Researcher: The target is the SCP2 domain-containing protein from an Acidimicrobiaceae bacterium.

Target sequence: MTPIGCATVVEPLTEEWVDALAAAVKDVTVPEGMGLVVEYRVDDGFSWHLVIGGGAVSVVAGTAESPEVAFCADRNTALALAGGTLDPLRAIIDGDLTIHGDPRALVTAKGLLEDIDKLFATVRPTSGAKDGPI

Starting binder: NPNDKKSKRLMKRSEKLFYELLDLHEENPKKTKRKIKILAEMKKIIKELYRRGAFKPDRMMLYAMAIFEQQQ

Predicted starting complex, target first:
Amino acid sequence: MTPIGCATVVEPLTEEWVDALAAAVKDVTVPEGMGLVVEYRVDDGFSWHLVIGGGAVSVVAGTAESPEVAFCADRNTALALAGGTLDPLRAIIDGDLTIHGDPRALVTAKGLLEDIDKLFATVRPTSGAKDGPI
Amino acid sequence: NPNDKKSKRLMKRSEKLFYELLDLHEENPKKTKRKIKILAEMKKIIKELYRRGAFKPDRMMLYAMAIFEQQQ
Repeated sequence: MTPIGCATVVEPLTEEWVDALAAAVKDVTVPEGMGLVVEYRVDDGFSWHLVIGGGAVSVVAGTAESPEVAFCADRNTALALAGGTLDPLRAIIDGDLTIHGDPRALVTAKGLLEDIDKLFATVRPTSGAKDGPI
Repeated sequence: NPNDKKSKRLMKRSEKLFYELLDLHEENPKKTKRKIKILAEMKKIIKELYRRGAFKPDRMMLYAMAIFEQQQ
């Protein structure tokens, strides 16, 4: 099955969508010793998290036990971010997206997080002017 | 790319200030006048870079700056 012929729209902020994100990053390799957990929280109780460690990247539905960094938004903001129609930096400026945790963790993993975000952007059919949801 | 040497120097200055801010935060997570001053200078540099159309801001640096502001 070719990627061109198999574009499937998965509804954002569902377990199926999280599985699609996981599939998008399944082959990413991680420098040994790098570890980071980033959580994404929607104010209605939906959440998912990114796990970097053991040489690999995982994407898991639900809450993380001890995330180094957490992004928080209401459902409408989270949908717009996932759909690529809202710039995360605009959302932060407007107070619609908040970020908590360890600022050094983001810097240490910058290149990997940027690569992951580009792969996440491939999950939706329209790229828009935005990178992925992170 | 129309990036000039002044814009590149401003970006390096903002990065140096950013890493100084990270170090200060790890030593003392409380808001201090020095952290406030560094953050204000970084914002001034980023505004000037935007005005010049020179560089896109580093996203992870901007996220980290948001954490600094929200933890105060």

Modeller: All structures and binding effects here are computed predictions, not measurements.

Researcher: The first mutant changes binder methionine 60 to glycine and phenylalanine 68 to leucine. Is the prediction better, worse or a tie?

Modeller: Worse, so the starting binder remains our template. Both positions are in helix 3. Met60 lies against target Leu106, Lys110 and Leu113, whereas glycine only grazes Leu106. Leu68 keeps the contact with target Pro103. Binder Asp58 also loses its salt bridge to target Lys110. Those losses may matter on this template, but the swaps aren't separated.

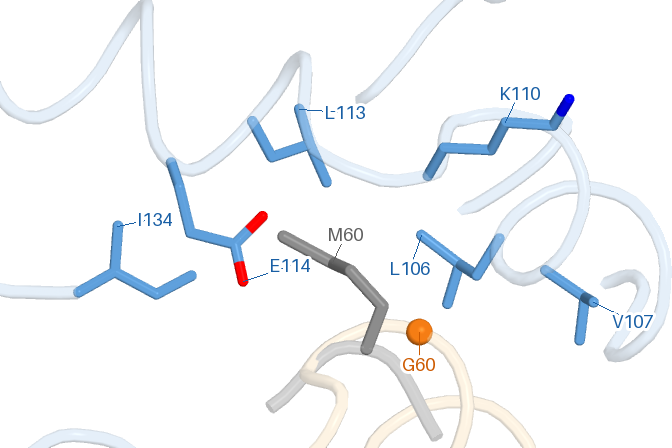
Methionine 60 to glycine, with the old side chain gray, the new residue orange, and target residues including Leu106, Lys110 and Leu113 blue. The close-ups each come from a single predicted structure, whose polar contacts are dashed; the text counts only contacts that most of the models share.

Researcher: With glutamate 26 to arginine and leucine 62 to aspartate, is the binder a weaker or stronger partner?

Modeller: Much weaker, by prediction. In the template, Glu26 in helix 1 pairs with target Arg104, and Leu62 in helix 3 rests on target Leu89. The mutant has no reliable placement, so I can only infer that facing arginine with arginine, or leucine with a charge, is unfavorable.

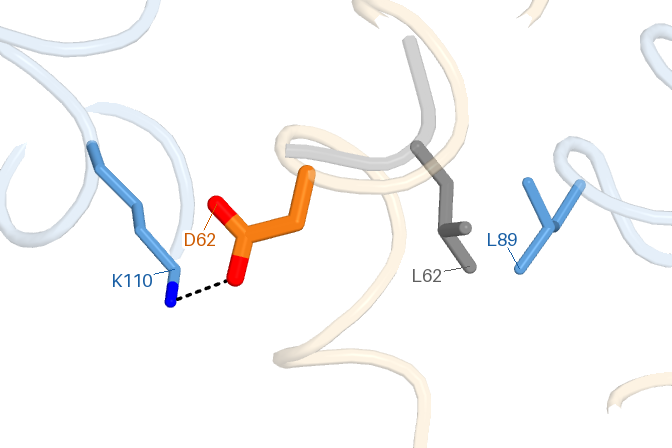
Leucine 62 to aspartate, with target Leu89 and Lys110.

Researcher: Would leucine 22 to arginine with aspartate 58 to methionine strengthen the binder's grip?

Modeller: No, the modelled grip weakens sharply. Leu22 in helix 1 normally touches target Arg104 and Val107, while the loop residue Asp58 pairs with target Lys110. The new arrangement is uncertain, but one swap puts a positive charge near another and the other removes a salt bridge. Either could hurt.

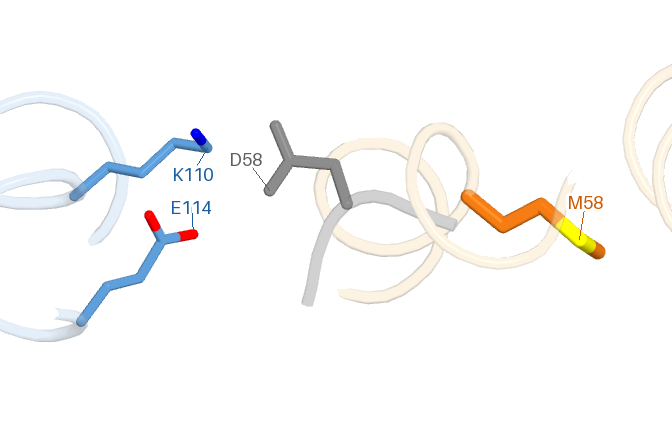
Aspartate 58 to methionine, overlaid on the template's pose, with target Lys110 and Glu114.

Researcher: How would you tag alanine 64 to glycine plus phenylalanine 68 to leucine: better, worse or tie?

Modeller: Better in the prediction, and this becomes the template. In helix 3, Gly64 only brushes target Pro103 and Leu106, where alanine sat against Pro103; Leu68 still touches that proline. Binder Met60 gains target Val107 as binder Leu22 loses it. Binder Tyr63 reaches target Leu106, and binder Arg59 hydrogen-bonds to the backbone of target Ile134. Smaller residues may let the helix settle differently, though neither swap earns the credit alone.

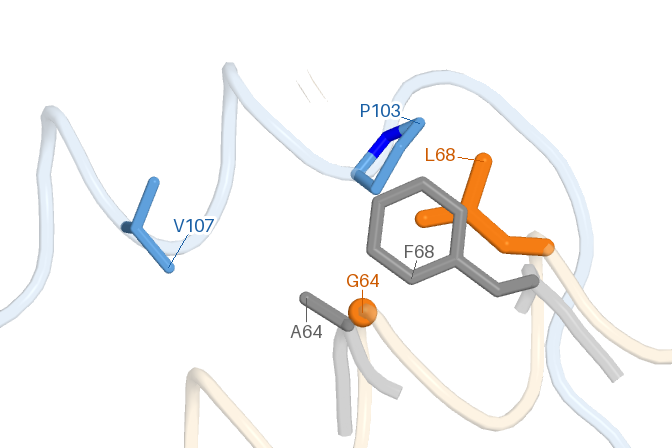
Alanine 64 to glycine and phenylalanine 68 to leucine, with target Pro103 and Val107.

Researcher: Do aspartate 58 to asparagine and isoleucine 67 to threonine make a weaker or stronger partner?

Modeller: A far weaker one is predicted. Asparagine lacks the charge that Asp58 offers target Lys110. Threonine is smaller and more polar than Ile67, which extends from helix 3 across target Ile99, His100, Gly101 and Pro103. Both are plausible costs, but there is no trustworthy structure to check.

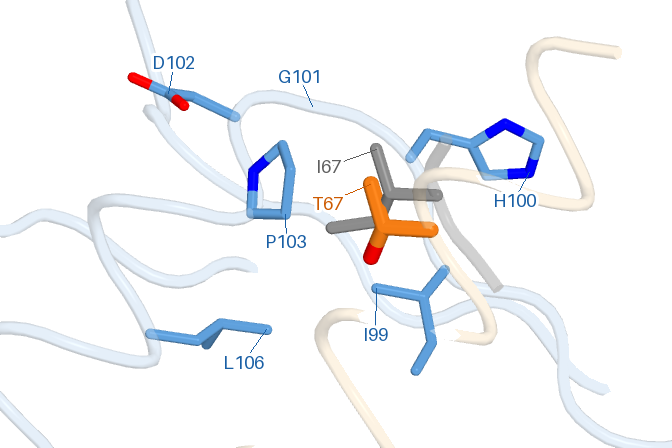
Isoleucine 67 to threonine, with target Ile99, His100, Gly101 and Pro103.

Researcher: Would arginine 59 to tyrosine tighten the binder's hold?

Modeller: No, predicted binding falls steeply. At the start of helix 3, the template's Arg59 touches target Leu89, forms a salt bridge with target Asp117 and bonds to the backbone of target Ile134. Tyrosine's contacts can't be established, but a neutral ring cannot replace that charge pair.

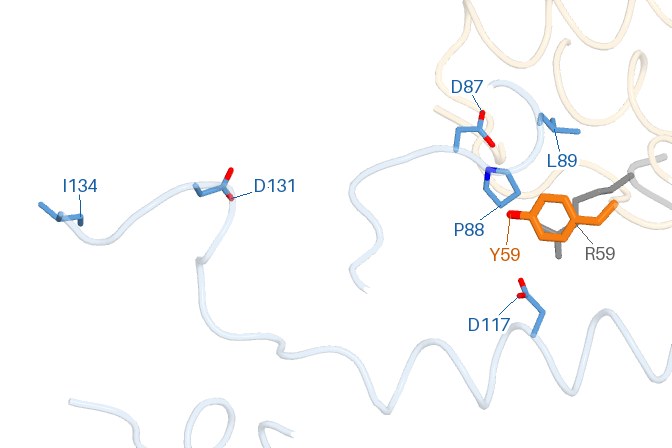
Arginine 59 to tyrosine, with target Leu89, Asp117, Asp131 and Ile134.

Researcher: Better, worse or tie for aspartate 23 to glutamate with isoleucine 67 to glutamine?

Modeller: Far worse, as computed. Asp23 in helix 1 pairs with target Arg104, and glutamate keeps the charge but lengthens the reach. Glutamine brings a polar amide where Ile67 meets target Ile99 and Pro103. I suspect the loss of hydrophobic character, but the swaps come together and yield no dependable complex.

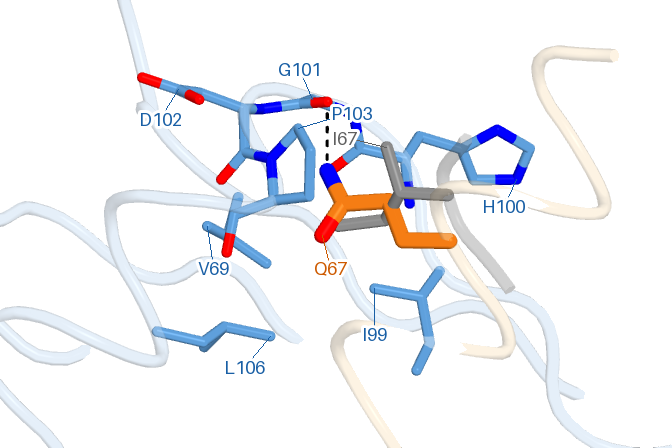
Isoleucine 67 to glutamine, with target Val69, Ile99 and Pro103.

Researcher: Is the mutant with only methionine 60 to glycine a weaker or stronger partner?

Modeller: Apparently neither, in the prediction, so the template stays. Packing against target Leu106, Val107, Lys110 and Leu113 gives way to glancing contacts, and binder Asp23, Asp58 and Arg59 lose salt bridges. Meanwhile, binder Ile46 and Lys47 reach target Ile93, and binder Tyr50 hydrogen-bonds to target Asp87. These gains may compensate. Despite its broad contact, Met60 looks dispensable on this template.

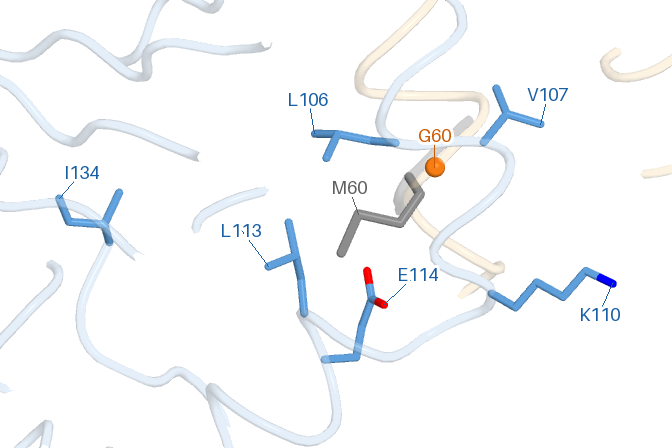
Methionine 60 to glycine, with target Leu106, Val107, Lys110 and Leu113.

Researcher: Would serine 14 to phenylalanine and isoleucine 46 to alanine strengthen the grip?

Modeller: Yes, modelled binding strengthens, and both swaps enter the template. Position 14 in helix 1 has no consistent target contact before or after. In helix 2, Ala46 meets target Leu89, whereas isoleucine had no stable partner. Binder Lys47 gains target Ile93, and binder Tyr50 gains target Asp87 and Leu89, although binder Tyr63 leaves that leucine and binder Arg59 loses its backbone bond. Alanine may let helix 2 approach more closely, but Phe14 could contribute indirectly.

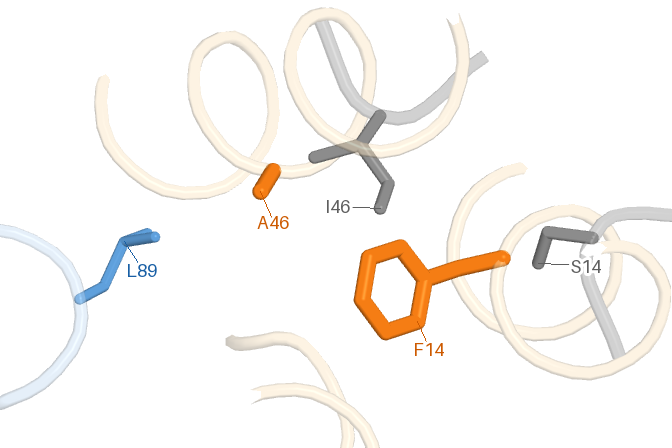
Isoleucine 46 to alanine and serine 14 to phenylalanine, with target Leu89.

Researcher: Which tag fits lysine 56 to serine with leucine 62 to lysine: better, worse or tie?

Modeller: Worse, by a wide predicted margin. The template's loop residue Lys56 pairs with target Asp87, and Leu62 nestles against target Leu89 and Ile92. The mutant's position is unresolved. Both charges have now fared badly at 62, suggesting a hydrophobic preference, though each came with another swap.

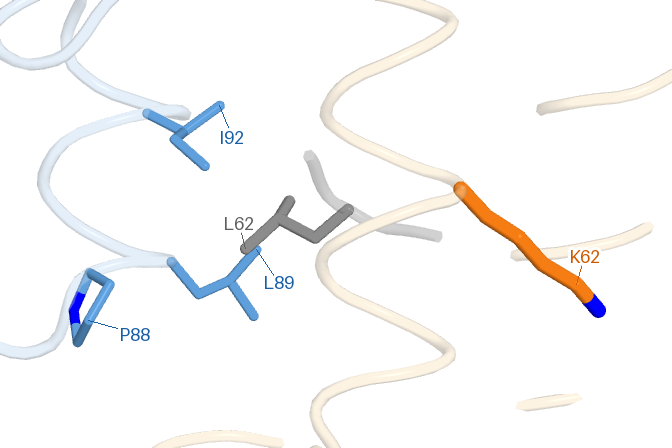
Leucine 62 to lysine, with target Pro88, Leu89 and Ile92.

Researcher: Is the binder weaker or stronger with aspartate 58 to arginine and glutamine 70 to arginine?

Modeller: Much weaker, the prediction suggests. Arg58 gives up target Lys110 and finds no lasting partner, even though target Glu114 lay near the old aspartate. In helix 3, Arg70 keeps glutamine's contact with target Thr98 and adds target His100. Binder Leu22 and Asp23 lose target Arg104, and binder Tyr63 loses target Pro88. The charge reversal at 58 is a likely cause, but isn't isolated.

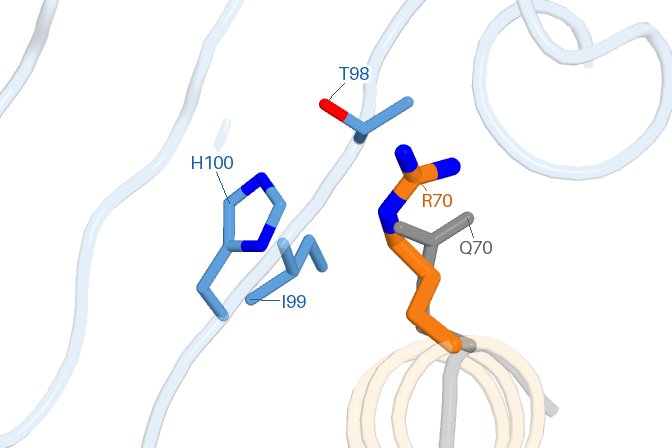
Glutamine 70 to arginine, with target Thr98, Ile99 and His100.

Researcher: Would alanine 46 to tyrosine plus tyrosine 63 to phenylalanine improve the hold?

Modeller: No, the expected hold weakens. Position 46 trades target Leu89 for Ile93, while binder Lys47 and Tyr50 lose their recently gained contacts. In helix 3, Phe63 keeps most of tyrosine's hydrophobic neighbors but loses both the packing and the backbone hydrogen bond with target Ile134. Added bulk at 46 or the missing hydroxyl could be responsible.

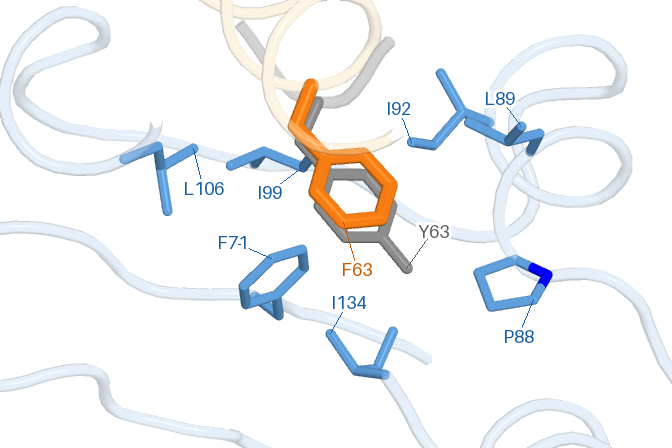
Tyrosine 63 to phenylalanine, with target Phe71, Ile92, Ile99 and Ile134.

Researcher: Tag phenylalanine 18 to methionine with aspartate 58 to arginine: better, worse or tie?

Modeller: Far worse, by prediction. The swaps remove the helix 1 ring that rests on target Val107 and again reverse the charge facing target Lys110. No clear binding arrangement emerges. This fits a preference for Asp58, although losing Phe18 may also count.

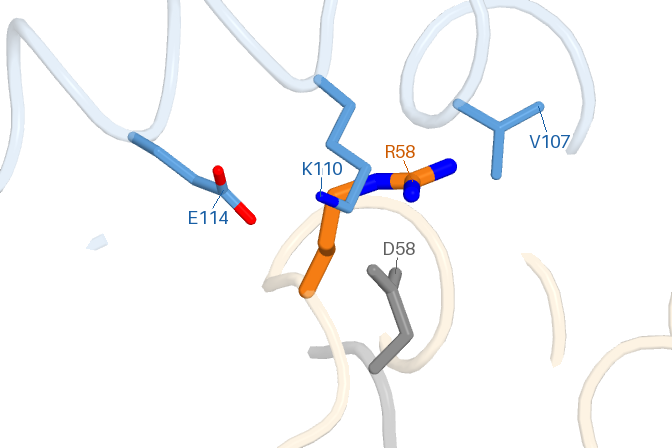
Aspartate 58 to arginine, overlaid on the template's pose, with target Val107, Lys110 and Glu114.

Researcher: Does tyrosine 63 to leucine give a weaker or stronger partner?

Modeller: A much weaker one, as modelled. Leucine still touches target Phe71, Ile92, Ile99 and Leu106, but loses target Pro88 and Ile134, including the hydrogen bond. Binder Tyr50, Leu62 and Ala66 shed contacts too. Hydrophobicity alone seems insufficient here; the pocket probably suits a long aromatic side chain with a polar tip.

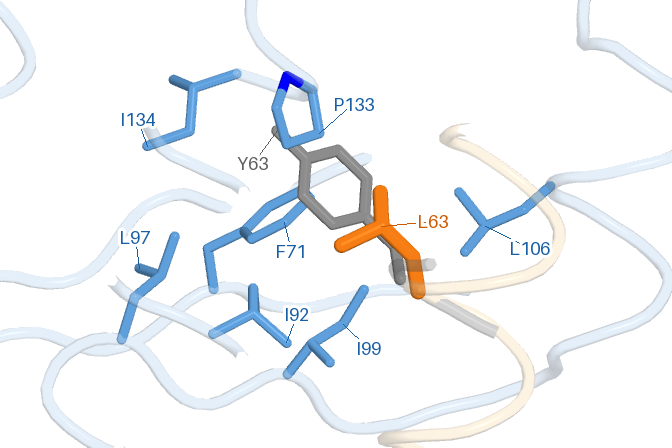
Tyrosine 63 to leucine, with target Phe71, Ile92, Ile99, Leu106 and Ile134.

Researcher: Would proline 57 to phenylalanine strengthen the grip?

Modeller: No, it weakens the computed grip. This loop proline has no persistent target contact in the template, and phenylalanine merely skims target Lys110 and Glu114. Yet binder Met60 loses target Val107, and binder Tyr63 loses target Ile134. Proline's restricted backbone may help position the helix that follows.

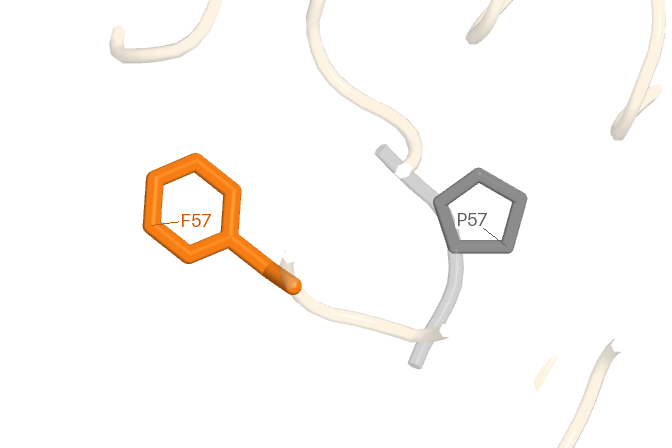
Proline 57 to phenylalanine, with the old binder overlaid on the new pose and no target residue near enough to draw.

Researcher: Is isoleucine 67 to phenylalanine better, worse or a tie?

Modeller: Far worse in the prediction. The ring keeps target Ile99, Gly101 and Pro103 and exchanges target His100 for Asp102. Binder Ala46 gains target Ile93, but in helix 1, Phe18, Leu22 and Asp23 lose target Val107, Pro103 and Arg104 respectively. The larger side chain may tilt the binder away from that edge.

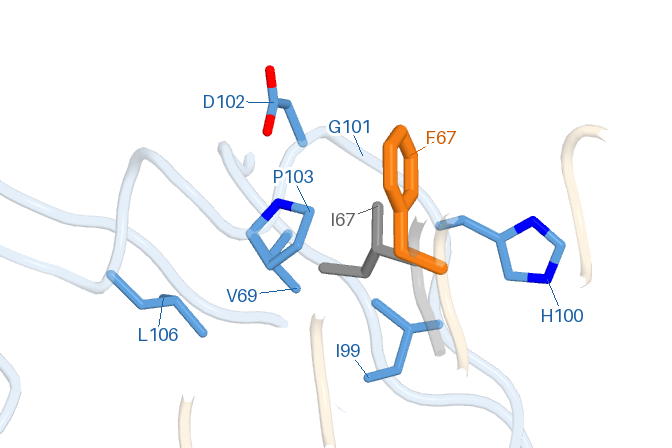
Isoleucine 67 to phenylalanine, with target Ile99, His100, Asp102 and Pro103.

Researcher: Is the arginine 59 to isoleucine mutant a weaker or stronger partner?

Modeller: It is expected to be far weaker. In this template, Arg59 forms salt bridges with target Asp117 and Asp131, which a short hydrocarbon cannot do. The mutant can't be placed with confidence, but both isoleucine and tyrosine point to a need for arginine's charge and reach.

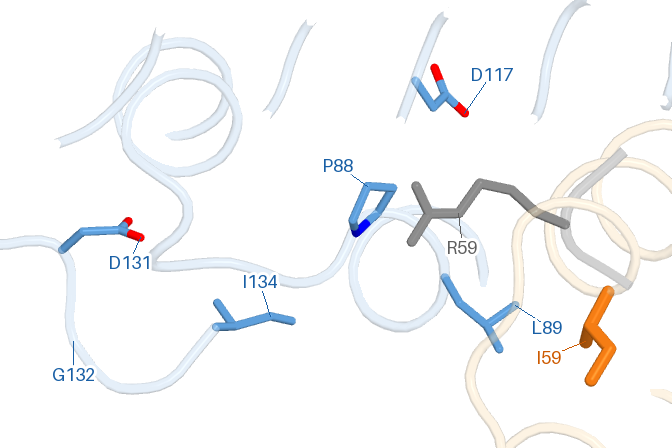
Arginine 59 to isoleucine, with target Asp117, Asp131 and Ile134.

Researcher: Would alanine 66 to serine and leucine 68 to isoleucine tighten binding?

Modeller: No, predicted binding stays roughly where it was, and the template is unchanged. Ala66 in helix 3 sits against target Ile92 and Ile99, which serine touches only lightly. Ile68 preserves the contact with target Pro103, while binder Tyr50 loses target Asp87. Similar side-chain sizes may explain the tolerance.

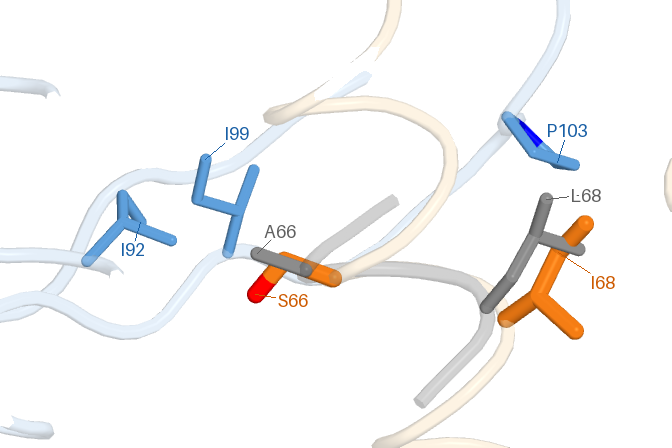
Alanine 66 to serine and leucine 68 to isoleucine, with target Ile92, Ile99 and Pro103.

Researcher: Better, worse or tie for methionine 61 to glutamine?

Modeller: Better, as computed, and it becomes the template. Either side chain at this helix 3 position only grazes target Val107. Binder Ile67 adds a contact with target Asp102, but the contacts don't really explain the gain.

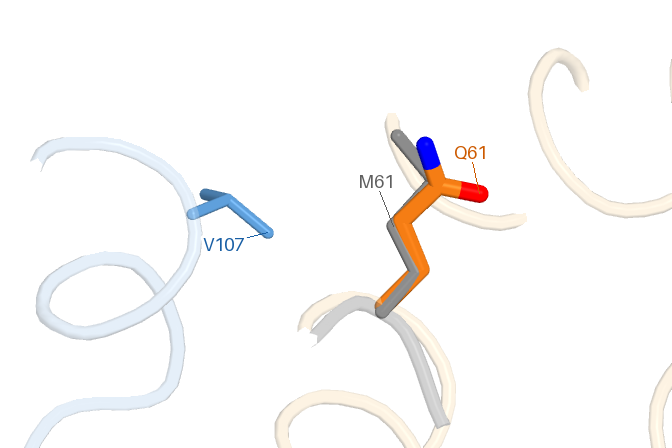
Methionine 61 to glutamine, with target Val107.

Researcher: Which design comes out best overall?

Modeller: That latest template, which is predicted to be far better than the start. It carries serine 14 to phenylalanine, isoleucine 46 to alanine, methionine 61 to glutamine, alanine 64 to glycine and phenylalanine 68 to leucine.

Final binder: NPNDKKSKRLMKRFEKLFYELLDLHEENPKKTKRKIKILAEMKKIAKELYRRGAFKPDRMQLYGMAILEQQQ

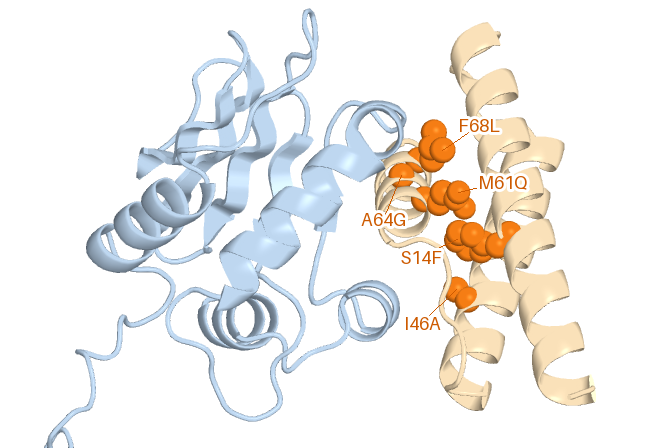
The whole final complex, with the target pale blue, the binder pale orange and side chains that differ from the start as orange spheres.

Researcher: What does this target want from a binder?

Modeller: The predictions favor an interface centered on helix 3, and single swaps speak most clearly for binder Arg59, Tyr63 and Ile67. Arginine supplies a positive charge for target Asp117 and Asp131. Tyrosine fills the pocket around target Phe71, Ile92 and Ile99 and bonds to the backbone of target Ile134. Isoleucine offers a medium-sized hydrophobic group along the target's stretch from Ile99 to Pro103. In the binder's loop, proline is favored over phenylalanine at 57.

Paired swaps give less certain support for hydrophobic Leu62 beside target Leu89, small residues at binder positions 46 and 64, and matched charges: binder Asp58 with target Lys110, binder Lys56 with target Asp87, and binder Asp23 and Glu26 with target Arg104. Binder Gln61 is favored for unclear reasons, while positions 60, 66 and 68 show some tolerance.

The predictions argue against removing the charge at binder 58 or 59, adding one at 62, replacing the ring at 63, or making 67 polar or bulkier.